The surface this nanobody covers lies across several β-strands and their adjoining loops on FeoA, a ferrous iron uptake protein from Eubacteriales. It mixes exposed isoleucines with polar side chains and backbone groups available for hydrogen bonding. Every structure and binding outcome described here is computed, not measured.

Target sequence: MRSPLSMVNRGRQVIIHQVEGCRKTKRHLEEMGFLPGTIVAVCQTSGGPMVVEVRGSKVMLGKSLAENIKVIHCCEREVGR

Starting nanobody: QVQLQESGGGLVQAGGSLRLSCAASGTILSKYYVGWYRQAPGKQREWVAGIMSNGKIVYADFVKGRFTISRDNAKNTVFLQMNSLKPEDTAVYYCNRQGASGADAISPWGKGTQVTVSS

The two are predicted to dock like this:
């Protein structure tokens, strides 16, 4: 059930379960709003970076940052419609 | 306007149980992800559990089967049944409804309900 955010398809919603990485990486992601229990919507993917919506704001994440965010799928279709 | 009201907290001895309620007005909780969170003095707000619109339930690792989230759609209410309580569960408990985007991205935080577990 748990997967990295980097593997989530466009148009899906997920719940952040855990943020991994060194202390700097965790702090950086936390400052951008990526905390456990937060819903994230994947807006765009491009093979590397992705655009997600978290706490009402769109954020561009590089692949390595997105790999550090472990998520659980919501199975809802909420994006753009 | 969206309002979520937490209730059901109190003082209980370790090993005891409490049932928290999150009642909503101005929104339909079954259409959203609803999460329970807690905040102890001097600590950051910590995610506890959530229930998705499709009924799927998720828990934080520290819960370890002690808490059960549920939903009563007719009452527009989400519950947190807390069993085997420990002093470290002492906190103010909050619920929150989240959508993916727009003005419905996150509901306003309520006042919460105090849970105090004595040893």

Residues are numbered sequentially along each chain, with no antibody scheme. At the start, the binder's Tyr33, Met52 and Val58 cover the target's Ile15, Ile39 and Ile72, while framework Trp47 rests on target His17, Pro36 and Gly37. Binder Tyr37, Asn54 and Gln98 hydrogen-bond to the target backbone, and Asp61 forms a salt bridge with target Arg2. Each design is built on and compared with the template, meaning the best design so far.

## Design 1: CDR1

Q: Would K31L make the binder better?

A: Probably not; it looks unchanged. Binder Lys31 has no lasting contact with the target, and neither does the leucine. A hydrophobic side chain presumably gains little without a surface to bury itself against. The starting nanobody remains the template.

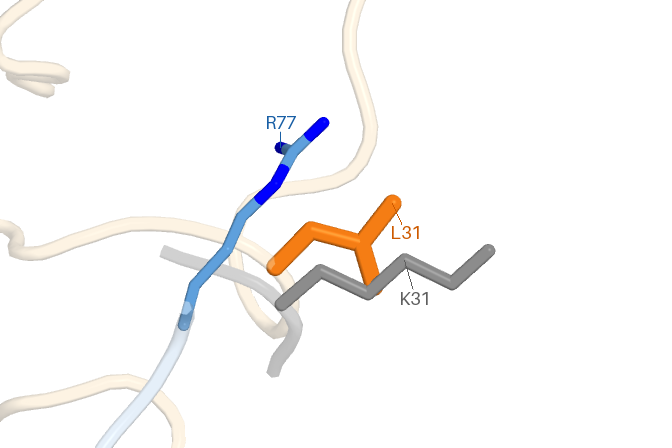
K31L is shown with the old side chain in gray, the new one in orange and target Arg77 in blue. In every panel, a dashed line is a polar contact in that particular model; the description keeps to bonds found in a majority of the models.

## Design 2: CDR2 and CDR3

Q: Is S53L/K56E/S101A deleterious to predicted binding of the target?

A: Yes, severely, and the template stays. Binder Ser53 has no regular partner, Lys56 grazes target Ile72 and His73, and Ser101 rests against target Glu53. The replacements add bulk, reverse a charge and remove a hydroxyl, respectively. The variant cannot be placed reliably on the target, and no single replacement can be blamed.

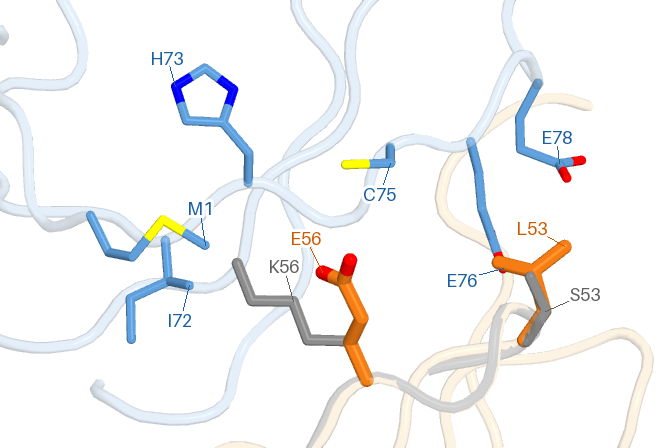
K56E and S53L are laid onto the template's pose, with target Ile72, His73, Cys75 and Glu76.

## Design 3: CDR2

Q: Is the V58D variant predicted to strengthen or weaken binding to the target?

A: It is predicted to strengthen it. Binder Val58 lies against target Ile72; aspartate keeps that contact and adds a hydrogen bond to target His17. A carboxylate is a natural partner for a histidine ring, which may explain the gain even though binder Met52 loses touch with target His73. V58D enters the template.

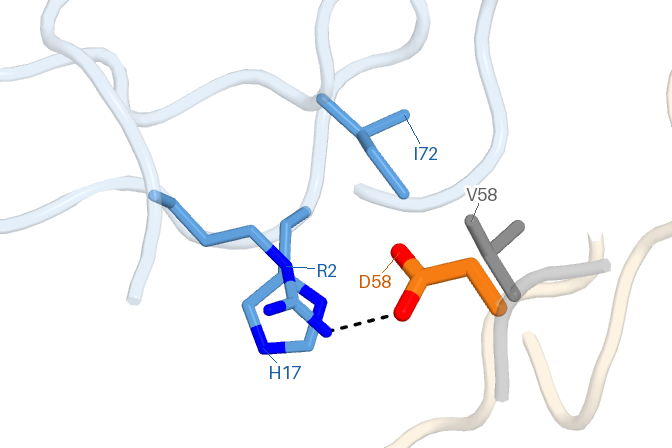
V58D is shown with target Arg2, His17 and Ile72.

## Design 4: CDR3

Q: Would A100P make the binder better?

A: Probably not; it looks far worse. Binder Ala100 sits against target Gln13, whereas the proline variant has no dependable bound arrangement. Proline restricts the backbone and removes its amide hydrogen, so the loop may no longer fit. Alanine stays.

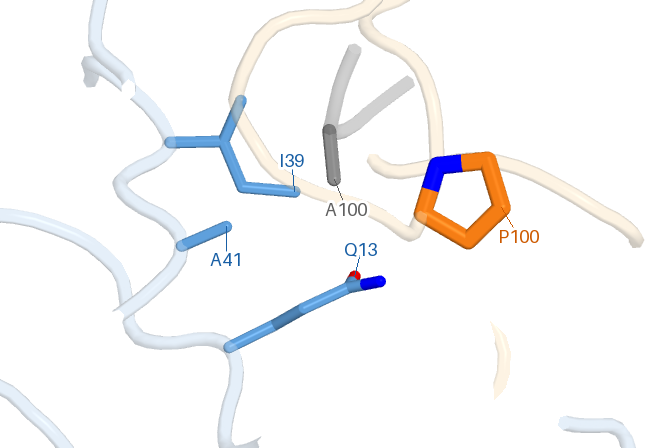
A100P is overlaid on the template's pose, with target Gln13, Ile39 and Ala41.

## Design 5: CDR2

Q: Is D58L expected to be deleterious to binding?

A: Yes, it is deleterious in the prediction. Binder Asp58 touches target Ile72 and hydrogen-bonds to His17. Leucine is bulkier and cannot make that bond, a plausible cost, although the variant's placement is too uncertain to confirm it. The template is unchanged.

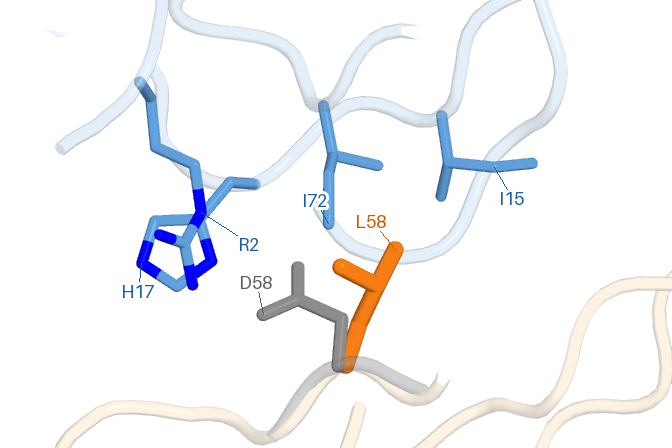
D58L is laid onto the template's pose, with target Arg2, Ile15, His17 and Ile72.

## Design 6: all three CDRs

Q: Is Y33M/I57N/A100N predicted to strengthen or weaken binding?

A: It is predicted to weaken it greatly, and is dropped. Binder Tyr33 covers target Ile15, Ala100 meets target Gln13, and Ile57 makes no consistent contact. No convincing complex emerges for the variant. Losing an aromatic ring over a hydrophobic patch could matter, as could enlarging residue 100, but the effects cannot be separated.

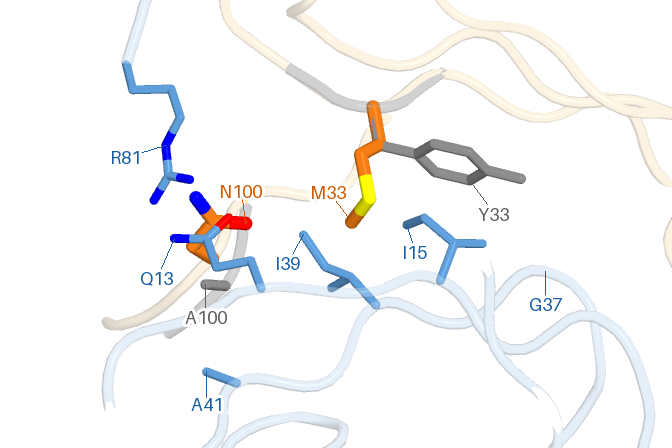
Y33M and A100N are overlaid on the template's pose, with target Gln13, Ile15, Gly37 and Ile39.

## Design 7: CDR2

Q: Would S53T improve the binder?

A: Probably not; it looks about the same. Binder Ser53 has no steady partner, and threonine, one methyl group larger, only brushes target Cys75. So light a touch seems to add nothing, and the template keeps its serine.

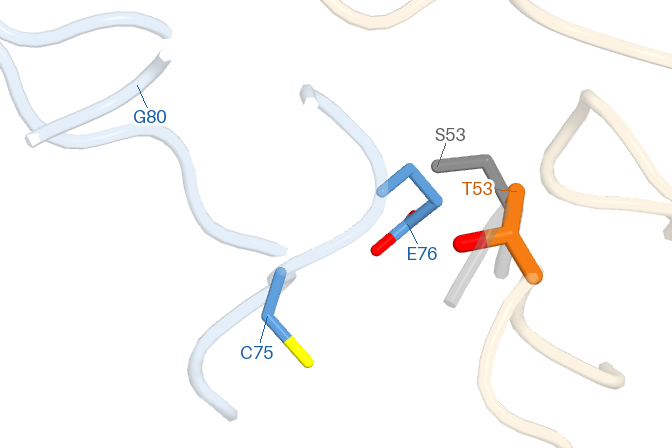
S53T is shown with target Cys75, Glu76 and Gly80.

## Design 8: CDR3

Q: Is G102R deleterious to modelled binding?

A: Yes, and it is not kept. Binder Gly102 just reaches target Glu53, so an arginine might seem well placed for a salt bridge, yet the variant finds no clear position on the target. The loop may depend on glycine's small size or backbone freedom.

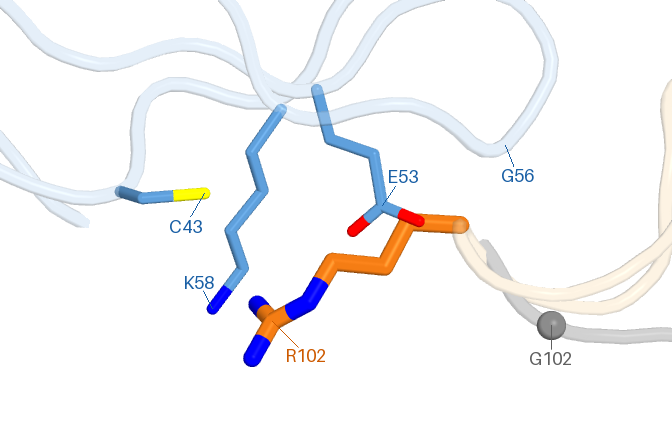
G102R is laid onto the template's pose, with target Cys43, Glu53, Gly56 and Lys58.

## Design 9: CDR2 and CDR3

Q: Is Y59R/A100R/S101R predicted to strengthen or weaken binding?

A: It is predicted to weaken it sharply. Binder Tyr59 skims target His17, Ala100 rests on target Gln13, and Ser101 lightly touches target Glu53. With the arginines, the binding mode becomes uncertain. These long, charged chains may be hard to accommodate, though none is tested alone. The template stands.

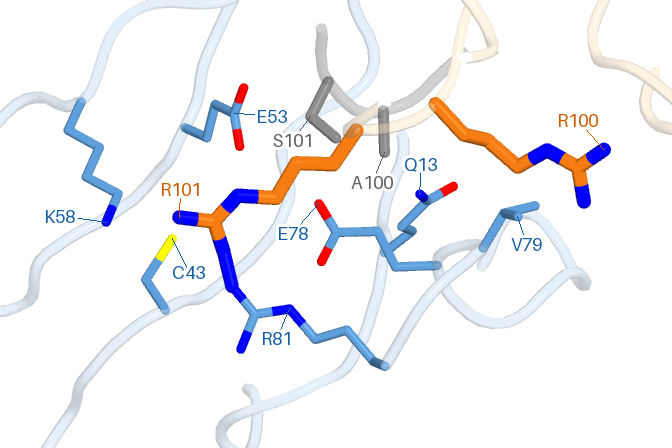
A100R and S101R are shown with target Gln13, Cys43, Glu53 and Lys58.

## Design 10: CDR2

Q: Would K56Y make the binder better?

A: Probably not; it looks worse. In this template, binder Lys56 lies along target Ile72 and hydrogen-bonds to the backbone of His73. The tyrosine variant cannot be positioned with confidence. A rigid ring probably cannot copy the reach of a flexible chain tipped with an amine, and lysine stays.

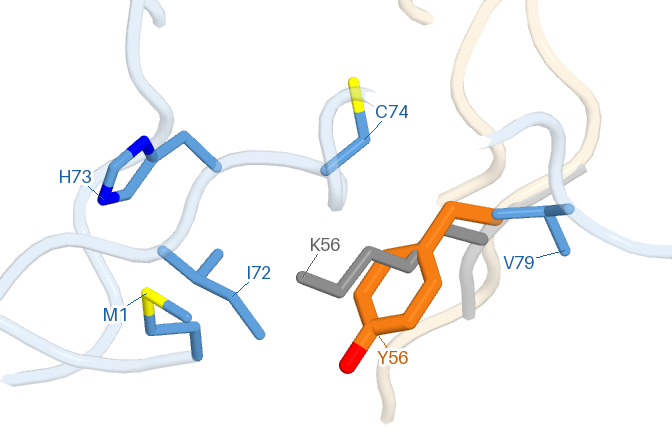
K56Y is shown with target Ile72, His73 and Cys74.

## Design 11: CDR2

Q: Is K56L predicted to be deleterious to binding?

A: Yes, strongly, so lysine is again retained. Leucine could in principle imitate binder Lys56's contact with target Ile72, but its side chain offers no hydrogen bond to the His73 backbone. No reliable complex results, suggesting that greasy contact alone is insufficient here.

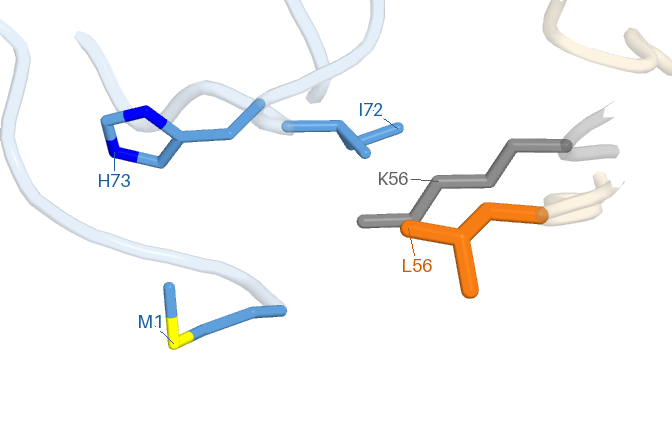
K56L is shown with target Met1, Ile72 and His73.

## Design 12: CDR2 and CDR3

Q: Is M52I/D58V/G99S predicted to strengthen or weaken binding?

A: It is predicted to strengthen it greatly, and all three replacements enter the template. Binder Ile52 keeps methionine's contacts with target Ile15 and Cys74 but leaves Ile72. The restored Val58 still covers target Ile72, giving up aspartate's bond to His17. Ser99, like glycine, only grazes target Ile39.

Elsewhere, binder Tyr33 gains contact with target Ile39 and a hydrogen bond to the Gly37 backbone, while binder Gln98 stops packing against Ile39. The backbone of binder Tyr59 now bonds to target His17, perhaps making aspartate dispensable. The interface seems to settle into a better fit, for which no one replacement can take credit.

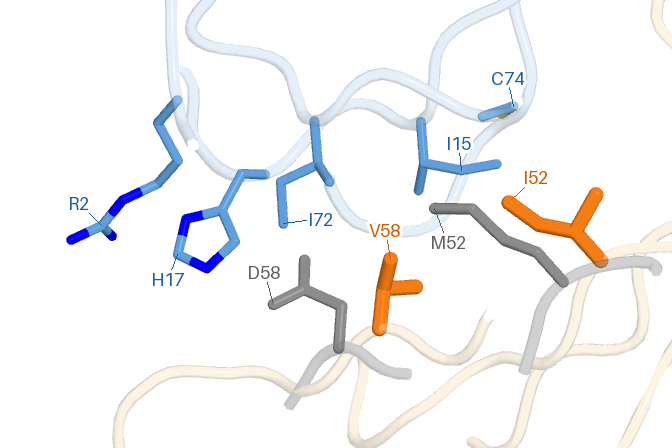
M52I and D58V are shown with target Ile15, His17, Ile72 and Cys74.

## Design 13: CDR3

Q: Would A100V make the binder better?

A: Probably not; it looks worse. Binder Ala100 now nestles against target Ile39, Val40 and Ala41, with a backbone-to-backbone hydrogen bond to Gly56. Valine retains all of this, so the contacts do not explain the loss. Its branched side chain may strain a snug fit. Alanine remains.

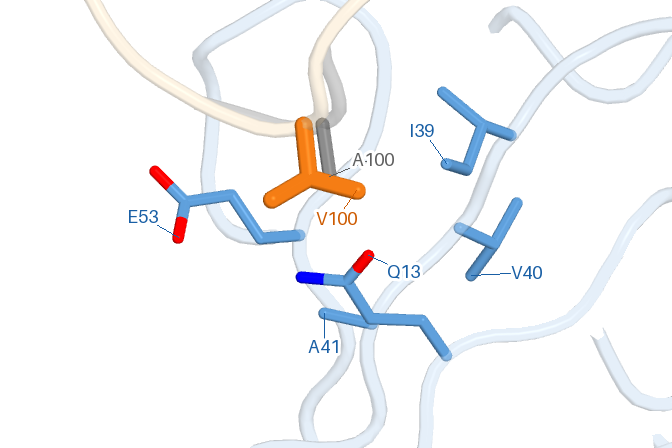
A100V is shown with target Ile39, Val40 and Ala41.

## Design 14: CDR2

Q: Is I52Y deleterious to predicted binding?

A: Yes, severely. Binder Ile52 fits against target Ile15 and Cys74, but the tyrosine variant has no trustworthy placement. A site that accepts methionine and isoleucine may lack room for a broad aromatic ring. The template keeps Ile52.

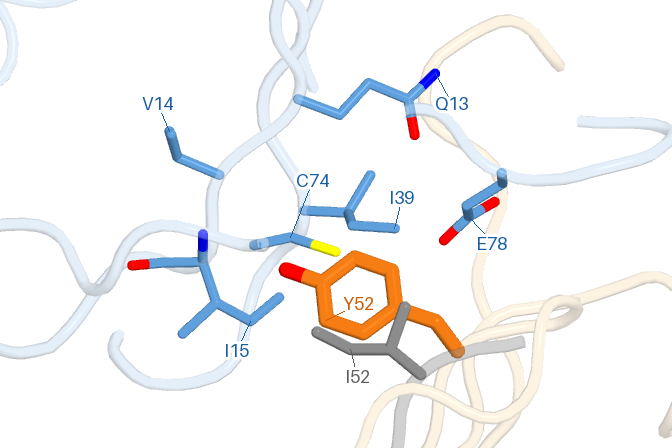
I52Y is shown with target Val14, Ile15, Ile39 and Cys74.

## Design 15: CDR3

Q: Is the S101F variant predicted to strengthen or weaken binding?

A: It is predicted to weaken it, and is set aside. Binder Ser101 rests against target Glu53. Phenylalanine keeps that contact and also reaches target Ala41 and Arg77, but binder Ala100 loses target Ile39. The ring may disturb its neighbour's seating while offering little to the charged residues beside it.

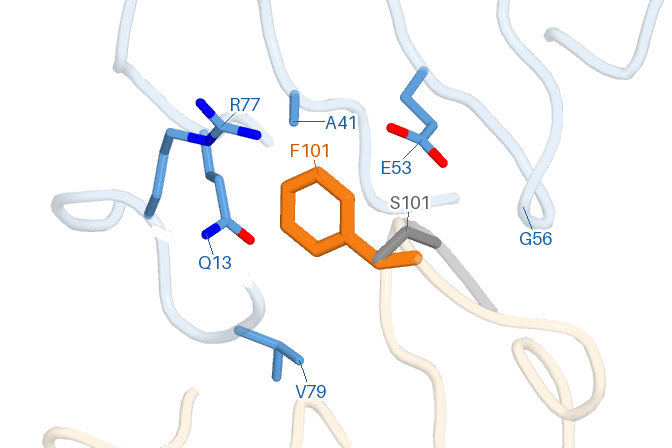
S101F is shown with target Ala41, Glu53 and Arg77.

## Design 16: CDR2 and CDR3

Q: Would K56W/S101H/G102K improve the binder?

A: Probably not; it looks far worse. Binder Trp56 trades lysine's bond to the target His73 backbone for contact with Arg12, Cys74, Cys75 and Glu76. His101 adds a hydrogen bond to serine's contact with target Glu53. Lys102 brushes target Arg55 and Gly56, where glycine brushes Glu53 and Gly56.

The whole binder shifts. Its Trp47 leaves target His17 for Ile15 and Ile72, and its Tyr33 loses both packing and hydrogen bond with target Gly37. The new contacts apparently fail to repay those losses, and the template stays.

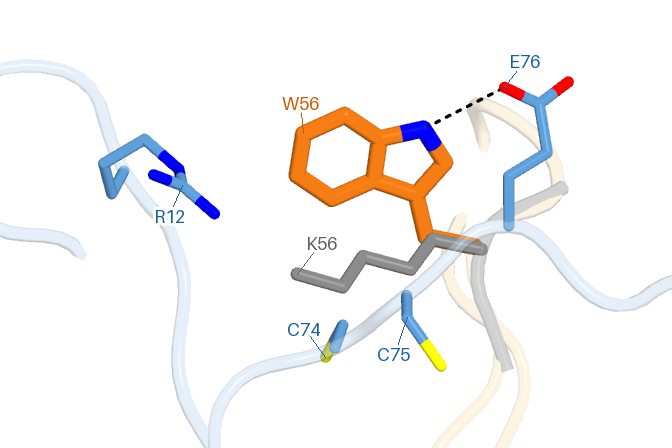
K56W is shown with the old binder laid onto the new pose, alongside target Arg12, Cys74, Cys75 and Glu76.

## Design 17: CDR2 and CDR3

Q: Is I52W/V58I/A100L expected to be deleterious to binding?

A: Yes, highly so, and it is discarded. Binder Trp52 adds target Val14, Ile39 and Cys75 to isoleucine's contacts, and residue 58 moves from target Ile72 to Ile15. Leu100 adds target Gln13 but loses alanine's backbone bond to Gly56. Again, binder Tyr33 parts from target Gly37, and binder Trp47 from target His17. The combined bulk probably pries these anchors loose.

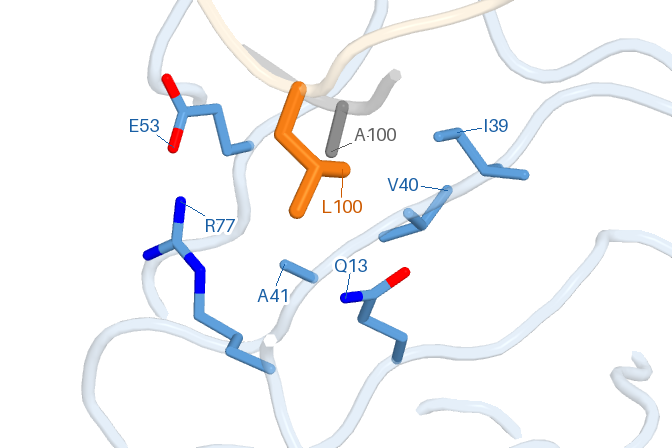
A100L is shown with target Gln13, Ile39, Val40 and Ala41.

## Design 18: CDR3

Q: Is G102Y predicted to strengthen or weaken binding?

A: It is predicted to weaken it greatly. Binder Gly102 skims target Glu53 and Gly56, and tyrosine skims only Gly56. Elsewhere, binder Ile52 slips from target Ile15 to Cys75, Tyr59 loses its backbone bond to target His17, and Ser101 leaves target Glu53. As with arginine, a large side chain here seems to upset how the binder sits. Glycine stays.

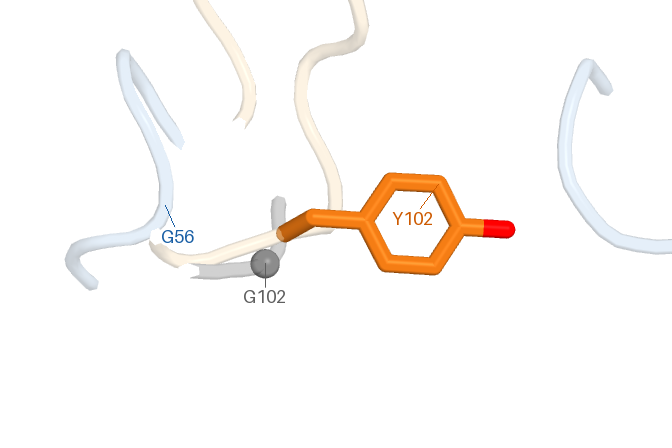
G102Y is shown with target Gly56.

## Design 19: CDR2

Q: Would S53Y make the binder better?

A: Probably, yes. Binder Ser53 has no lasting contact, whereas tyrosine hydrogen-bonds to target Gln13. The ring likely carries its hydroxyl across a gap that serine and threonine are too short to span. S53Y joins the template.

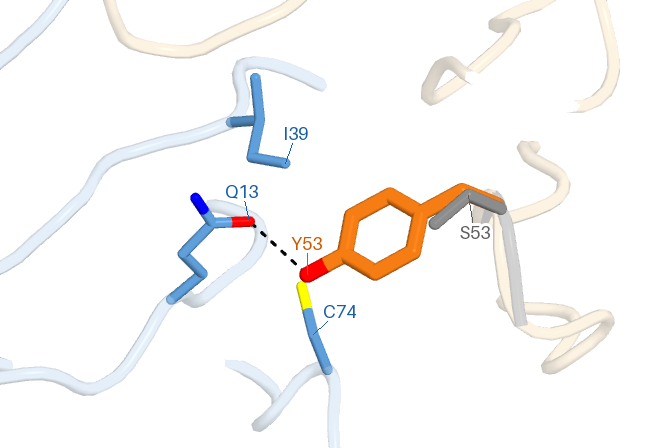
S53Y is shown with target Gln13, Ile39 and Cys74.

## What this target wants

The best design overall is design 19, which differs from the start by M52I/S53Y/G99S. It is predicted to bind far better than the starting nanobody, with a confidently modelled interface.

Final sequence: QVQLQESGGGLVQAGGSLRLSCAASGTILSKYYVGWYRQAPGKQREWVAGIIYNGKIVYADFVKGRFTISRDNAKNTVFLQMNSLKPEDTAVYYCNRQSASGADAISPWGKGTQVTVSS

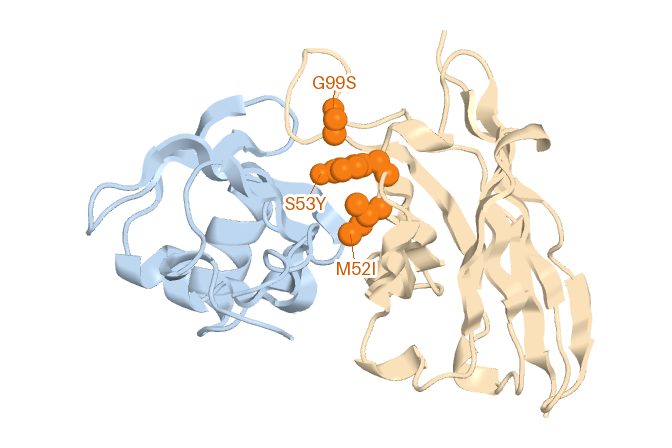
The whole final complex shows the target in pale blue and the binder in pale orange, with the M52I/S53Y/G99S side chains as orange spheres.

The predictions favor compact hydrophobic side chains over target Ile15, Ile72 and Cys74, supplied by binder Ile52 and Val58. Aspartate at 58 beats valine in the starting context, but is untested with Ile52 and Ser99. The binder's aromatic Tyr33, Tyr37 and Trp47 gather around target Gly37.

The favored interface also makes extensive use of the target's backbone, through hydrogen bonds from binder Tyr33, Tyr37, Asn54, Lys56, Gln98 and Ala100. Among target side chains, Gln13 pairs with the long polar Tyr53, His17 with the backbone of Tyr59, and Arg2 with Asp61. Several of these binder residues are never varied, so their importance is inferred from contacts alone.

In CDR3, the predictions favor small residues: Ala100 against target Ile39, Val40 and Ala41, followed by Ser101 and Gly102, with Ala105 and Ile106 resting on target Arg55. They disfavor proline at binder position 100, added bulk at 100 to 102, aromatic rings at 52 and the loss of lysine at 56. Extra contact looks most useful when it leaves the existing anchors in place.